# Changing a nanobody against a MarR family regulator

The target is an EPS-associated transcriptional regulator of the MarR family, from Thermodesulfobacteriota.

Target sequence: MNNTYEKEIRYRLLKLLSHDPHLTQREMSQKMGISLGKINYCLSQLAEKGMVKIGRFKGSKNKIGYIYNLTPGGLEEKARLTLSFLRHKKQEYEEIKKQIEELTKEAEQGGLSIF

Starting nanobody, numbered sequentially along the chain: QVQLQESGGGLVQAGGSLRLSCAASGRTFRPNVMGWFRQAPGKEREFVTAINSIFRSTNYADSVKGRFTISRDNAKNTAYLQMNSLKPEDTAVYYCAGTALSLAEEEEDFGYWGQGTQVTVSS

Co-folded model of the target and the binder:
């Protein structure tokens, strides 16, 4: 029962991590404009579902040091979501195109005065 | 009300061992991650180790790997730190820390802290 918002977050996390598995949760939060708590929850869900593997990277004095690699299941989910969002964006494009045609027709038929 | 209480600190000779305990009080407080930080005089507090109950994993600072072992008794809601082969450089106040977050990446992710227990390792 995932809604569109949750699917967008999952897609954006998978996309970011496919490009840079060394991102911290705070960096993901900054890049996505989503709270740290939400990033923590969504990332943990991806790991529990086997889409992300949490590995160790060298830490520092106050950092534990994680690396977040996409698994084969994570790559498949990213691909599935990519196709789903592509289809959705194509539908939006066609609707916007149709709306522009309708407004153009109204403007031509009405002989509208701008002032 | 949530509290973490450390115990087991004290004075020990170099090469010796100590076992620290951290009891979490509060019927509803079940931190997903428990860990230990330490602060030597004049230095910033540093990460020592953590145990994650969700992913059943442990993490250690490089300076303590092979000498320290973290464990947790979920029934007692207590974390333990076994410290072996102690060195004078291990002298510090040791703080227990906890968080309800499923993943803790750094010190700032820990919202619950004990008062600290002194560990002194003499040469």
């Amino acid at each position: 029962m995932n809604n569109t918002y949750e699917k967008e977050i999952r897609y954006r996390l998978l996309k970011l991590l496919s490009h840079d598995p060394h991102l911290t949760q705070r960096e993901m939060s900054q890049k996505m404009g989503i709270s740290l708590g939400k990033i923590n929850y969504c990332l943990s869900q991806l790991a529990e579902k086997g889409m992300v593997k949490i590995g160790r990277f060298k830490g520092s004095k106050n950092k534990i040091g994680y690396i977040y690699n996409l698994t084969p299941g994570g790559l498949e989910e990213k691909a599935r979501l990519t196709l789903s969002f592509l289809r959705h964006k194509k539908q939006e494009y066609e609707e916007i195109k149709k709306q522009i045609e309708e407004l153009t027709k109204e403007a031509e038929q009405g002989g509208l005065s701008i002032f | 009300q949530v509290q973490l209480q450390e115990s087991g600190g004290g004075l020990v000779q170099a090469g010796g061992s100590l076992r620290l305990s951290c009891a979490a009080s509060g019927r509803t407080f079940r931190p997903n991650v428990m860990g230990w930080f330490r602060q030597a005089p004049g230095k910033e507090r540093e990460f020592v180790t953590a145990i994650n109950s969700i992913f059943r994993s442990t993490n250690y600072a490089d300076s303590v790997k092979g000498r320290f072992t973290i464990s947790r008794d979920n029934a007692k809601n207590t974390a333990y730190l076994q410290m072996n082969s102690l060195k004078p450089e291990d002298t510090a106040v040791y703080y227990c820390a906890g968080t309800a977050l499923s993943l803790a990446e750094e010190e700032e992710d820990f919202g619950y802290w004990g008062q600290g227990t002194q560990v002194t390792v003499s040469s």

All structures and outcomes here are computed from predicted models of the binding interface, not measured.

## Round 1: D to E at position 109

The binder's D109, in the CDR3 loop, forms a salt bridge with target R26. With glutamate, predicted binding is much weaker, and the starting design remains the running best. The variant cannot be placed reliably on the target. Since the charge is unchanged, side-chain length probably matters here.

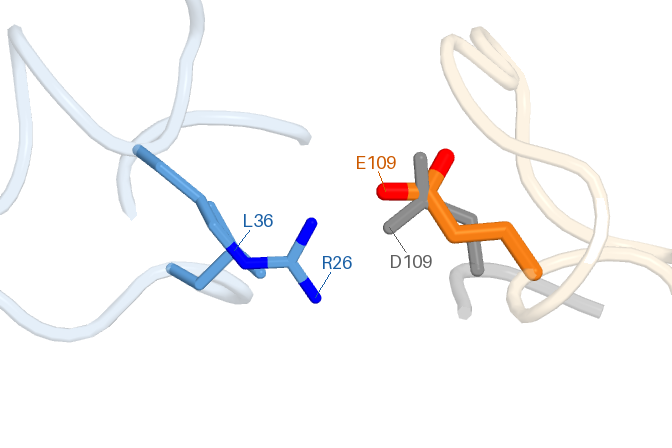
D to E at position 109, with the old side chain in gray, the new one in orange, and target R26 and L36 in blue. The close-ups each come from a single predicted structure, whose polar contacts are dashed; the text follows the consensus of the predictions, so the two can differ.

## Round 2: L to W at position 103

L103 in CDR3 lies against target L43, S44 and I54, and its backbone hydrogen-bonds to N40. Tryptophan brings a predicted loss and is dropped. It keeps those contacts and adds target Q25, Y66 and Y68, but binder F55 loses its packing against target S44, A47 and E48. The larger ring seems to fit at a neighbour's expense.

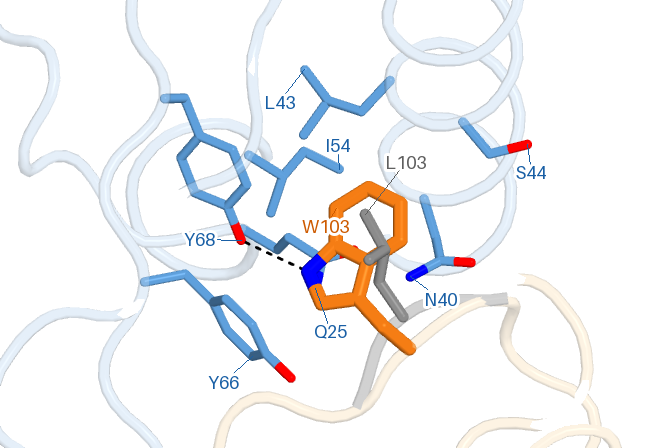
L to W at position 103, among target Q25, N40, L43, S44, I54, Y66 and Y68.

## Round 3: L to E at position 101

L101 in CDR3 rests against N40 on a target helix. The glutamate variant is predicted to bind far worse, so leucine stays. No dependable complex emerges, perhaps because a charged group is costly to shield from water here.

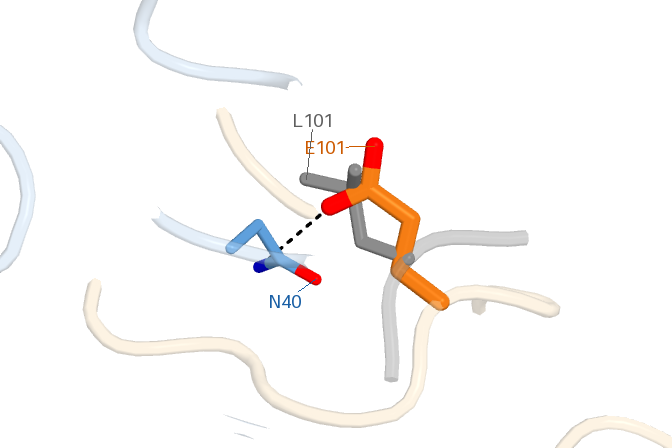
L to E at position 101, beside target N40.

## Round 4: L to D at position 103

Aspartate replaces the binder leucine that contacts target N40, L43, S44 and I54. The predicted loss is large, and leucine is kept. The model settles on no clear arrangement, but a short, charged side chain is likely a poor partner for the target's nonpolar L43 and I54.

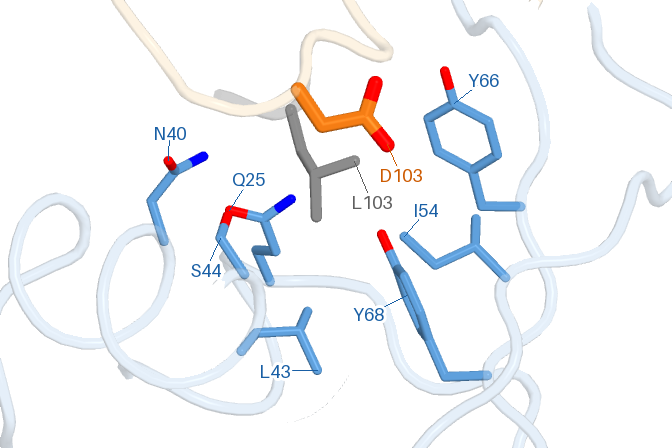
L to D at position 103, laid onto the earlier design's pose, near target N40, L43, S44 and I54.

## Round 5: N to V at position 59

N59 in CDR2 hydrogen-bonds to target R56 and Y66 and touches I64. Predicted binding is stronger with valine, and this design becomes the running best. V59 gives up the hydrogen bonds and packs against target R56 and I64. Nonpolar contact may be worth more here than polar bonds that must compete with water.

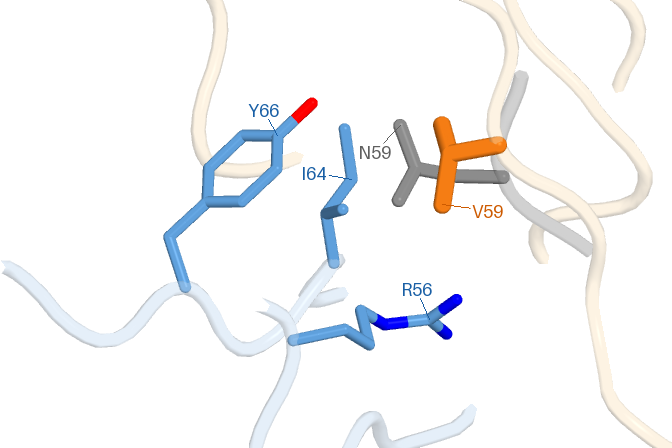
N to V at position 59, with target R56, I64 and Y66.

## Round 6: S to R at position 102

S102 in CDR3 engages the target only through a backbone hydrogen bond to N40. Arginine gives a predicted gain and joins V59 in the running best. It retains that bond, lies along target Y41 and S44, hydrogen-bonds to S44 and forms a salt bridge with E48. Its length appears to let it follow the helix to an opposite charge.

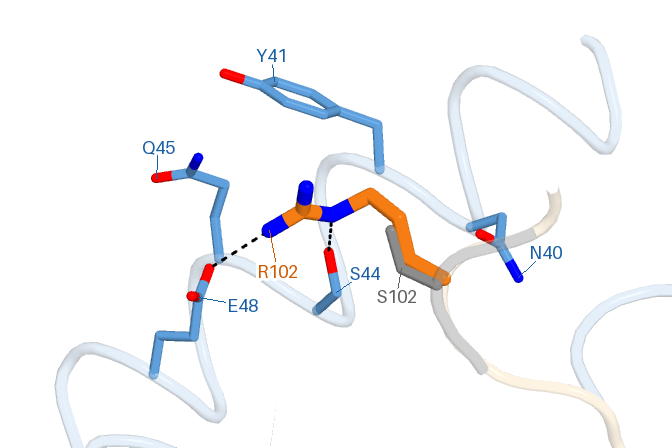
S to R at position 102, with target N40, Y41, S44 and E48.

## Round 7: A to L at position 104

A104 in CDR3 only grazes target I64 and Y66. Leucine makes predicted binding much weaker and is discarded. It packs against I64 and its backbone bonds to Y66, but binder E46, F55 and Y60 lose contacts with target K61, I54 and R56, respectively. The added bulk probably shifts how the nanobody sits.

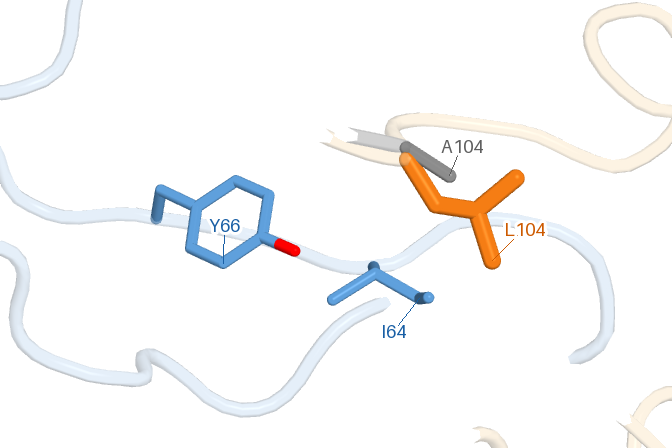
A to L at position 104, beside target I64 and Y66.

## Round 8: E to I at position 105

E105 in CDR3 touches target T24, hydrogen-bonds to Q25 and Y68, and pairs backbone to backbone with I64. The isoleucine variant is predicted to bind far worse and is set aside. I105 lies against target R56, I64, G65 and Y66, while binder E46 and F47 lose their hold on target K61. Removing the polar network likely frees the loop to move.

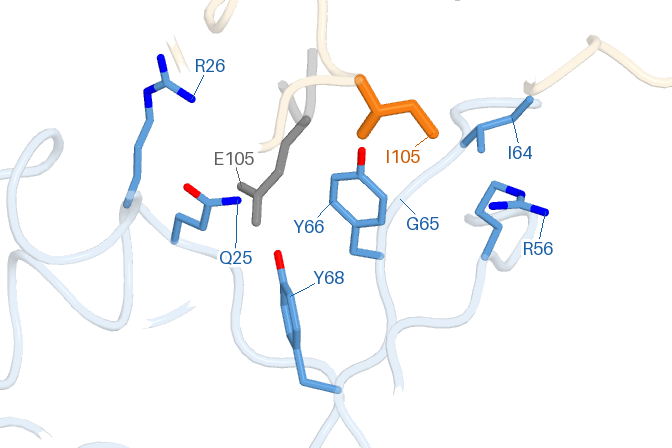
E to I at position 105, with target Q25, R56, I64, G65, Y66 and Y68.

## Round 9: E to Q at position 105

Glutamine, similar in shape but neutral, replaces the binder glutamate that bonds to target Q25, I64 and Y68. A large predicted loss follows, so E105 remains. Q105 still bonds to Y68 and the backbones of Q25 and I64, but loses the bond to the Q25 side chain and the packing against T24 and Q25. The site seems to need the carboxylate itself.

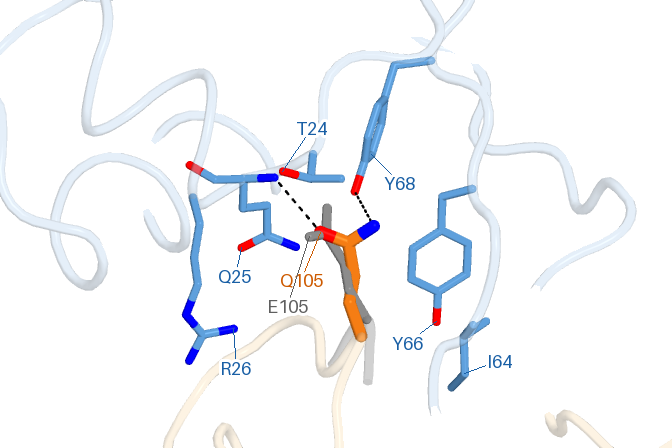
E to Q at position 105, with target T24, Q25, I64, Y66 and Y68.

## Round 10: F to N at position 55

F55 in CDR2 covers target S44, A47, E48 and I54. With asparagine, predicted binding is weaker, and phenylalanine is retained. N55 makes no lasting contact with the target, probably because it is too small and polar to span this patch.

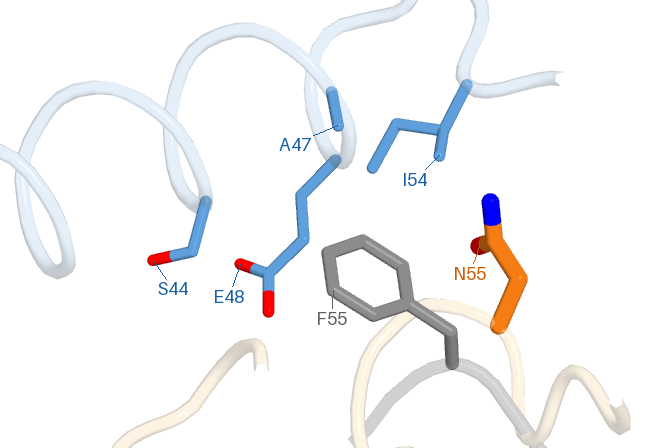
F to N at position 55, facing target S44, A47, E48 and I54.

## Round 11: R to W at position 102

Binder R102 runs along target N40, Y41 and S44 to E48. Tryptophan is predicted to bind much worse, leaving the running best unchanged. The backbone bond survives, but the salt bridge is gone and the ring turns toward target L43 and I54. Binder F55 loses contact with target S44 and E48, which suggests crowding.

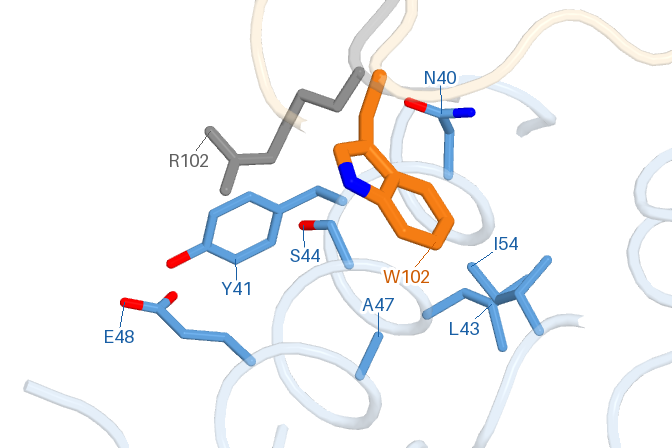
R to W at position 102, with target N40, Y41, L43, S44, E48 and I54.

## Round 12: L to Y at position 103

In the running best, binder L103 sits against target I54, Y66 and Y68, with backbone bonds to Q25 and N40. Tyrosine weakens predicted binding and is not kept. It packs more widely and hydrogen-bonds to target Q25 and Y68, but binder E105 loses a bond to Q25 and binder F55 leaves target I54. Like tryptophan here, it appears to displace useful contacts.

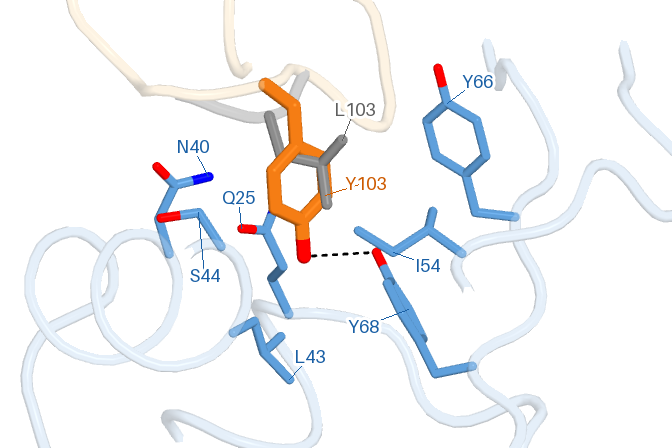
L to Y at position 103, among target Q25, N40, I54, Y66 and Y68.

## Round 13: L to P at position 101

Proline replaces the CDR3 leucine that leans on target N40. Predicted binding is far weaker, and L101 stays. There is no trustworthy complex to inspect, though proline's restricted backbone may distort the loop.

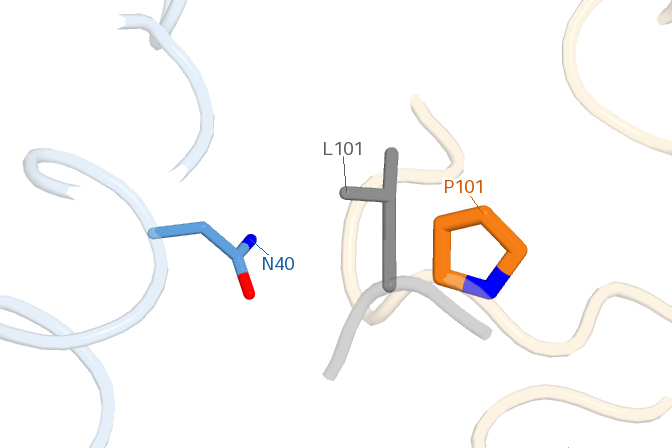
L to P at position 101, beside target N40.

## Round 14: I to V at position 54

The binder's own I54, in CDR2, touches target E48. Predicted binding is about the same with valine, and the running best keeps isoleucine. V54 still reaches E48, so the extra carbon seems to contribute little.

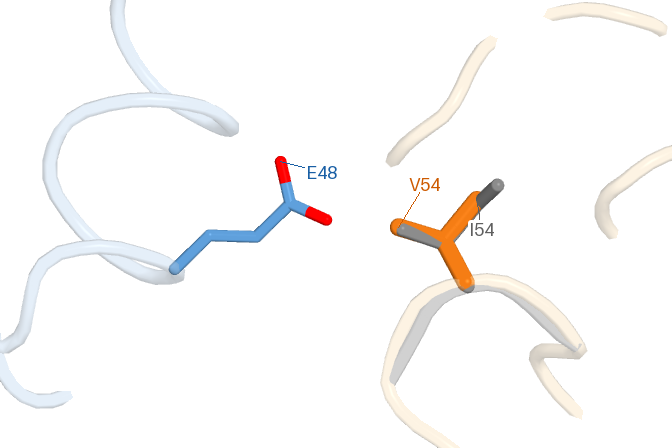
I to V at binder position 54, beside target E48.

## Round 15: E to P at position 108

E108 in CDR3 makes only glancing contact with target R26. Proline causes a large predicted loss and is dropped. The variant finds no convincing placement, which so slight a contact does not explain. A change in loop shape is a plausible cause.

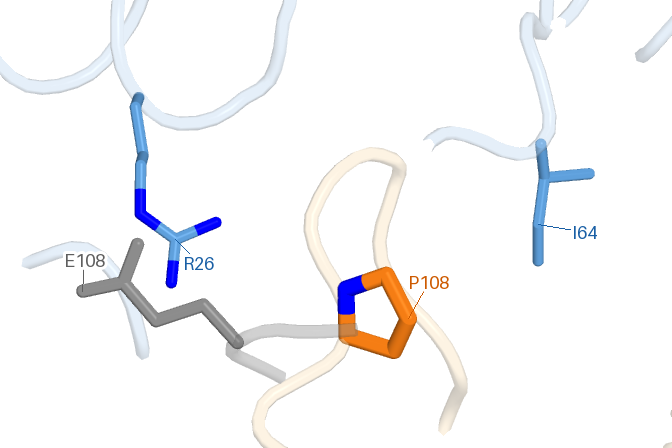
E to P at position 108, laid onto the earlier design's pose, with target R26 and I64.

## Round 16: E to S at position 106

E106 in CDR3 contacts target K63 and forms a salt bridge with R26. Serine leaves predicted binding essentially unchanged, and E106 is carried forward. S106 still touches K63, while binder E108 forms a bridge to R26 that may compensate for the lost one.

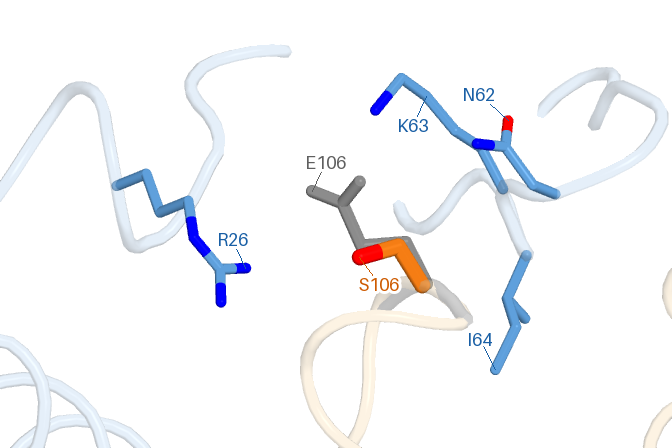
E to S at position 106, with target R26, N62, K63 and I64.

## Round 17: R to F at position 102

Binder R102 packs along target Y41 and S44 and makes polar contacts with N40, S44 and E48. The phenylalanine variant is predicted to bind worse, so arginine stays. The ring preserves the packing, and the backbone still bonds to N40. The missing S44 hydrogen bond and E48 salt bridge likely explain the difference.

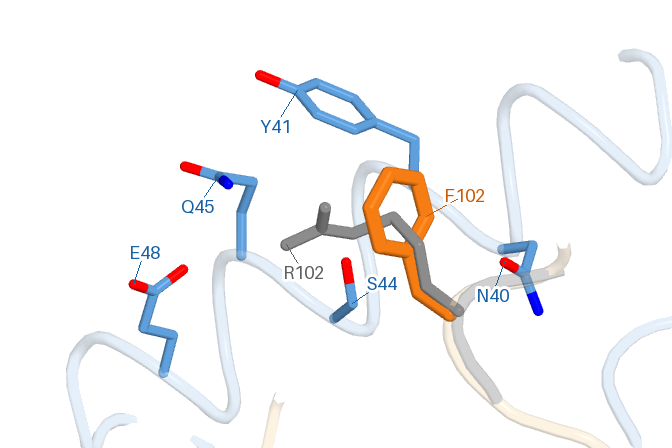
R to F at position 102, with target N40, Y41, S44 and E48.

## Round 18: R to G at position 102

Glycine removes the binder side chain that reaches target Y41, S44 and E48. Predicted binding is much weaker, and the running best stands. Only the backbone bond to N40 remains, and binder L103 slips away from target Q25, Y66 and Y68. Glycine's flexibility may unsettle the loop, adding to the cost of the lost side chain.

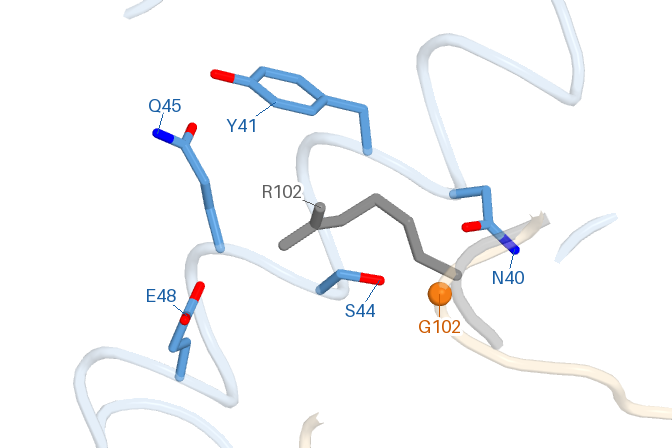
R to G at position 102, with target N40, Y41, S44 and E48.

## What the target wants from a binder

The best design overall combines N to V at position 59 with S to R at position 102. It is predicted to bind far better than the start, with moderate confidence in the modelled interface.

Final sequence: QVQLQESGGGLVQAGGSLRLSCAASGRTFRPNVMGWFRQAPGKEREFVTAINSIFRSTVYADSVKGRFTISRDNAKNTAYLQMNSLKPEDTAVYYCAGTALRLAEEEEDFGYWGQGTQVTVSS

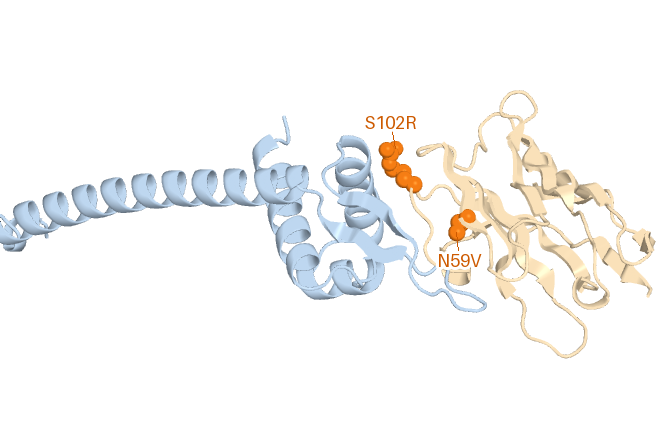
The final complex, with the target in pale blue, the binder in pale orange and the changed side chains as orange spheres.

The predictions favor an interface carried by CDR3: arginine at 102 reaching target E48, glutamate at 105 bonding to target Q25 and Y68, and aspartate at 109 pairing with target R26. Around these, they favor medium-sized nonpolar leucines at 101 and 103 and a small alanine at 104. In CDR2 they prefer an aromatic ring at 55 and a compact nonpolar side chain at 59. Binder positions 54 and 106 tolerate the smaller residues tried.

The predictions disfavor acidic side chains at 101 and 103, proline at 101 and 108, glycine at 102 and loss of the carboxylate at 105. They also disfavor aromatic rings at 102 and 103 and extra bulk at 104, where a new side chain's contacts come with losses elsewhere in the interface.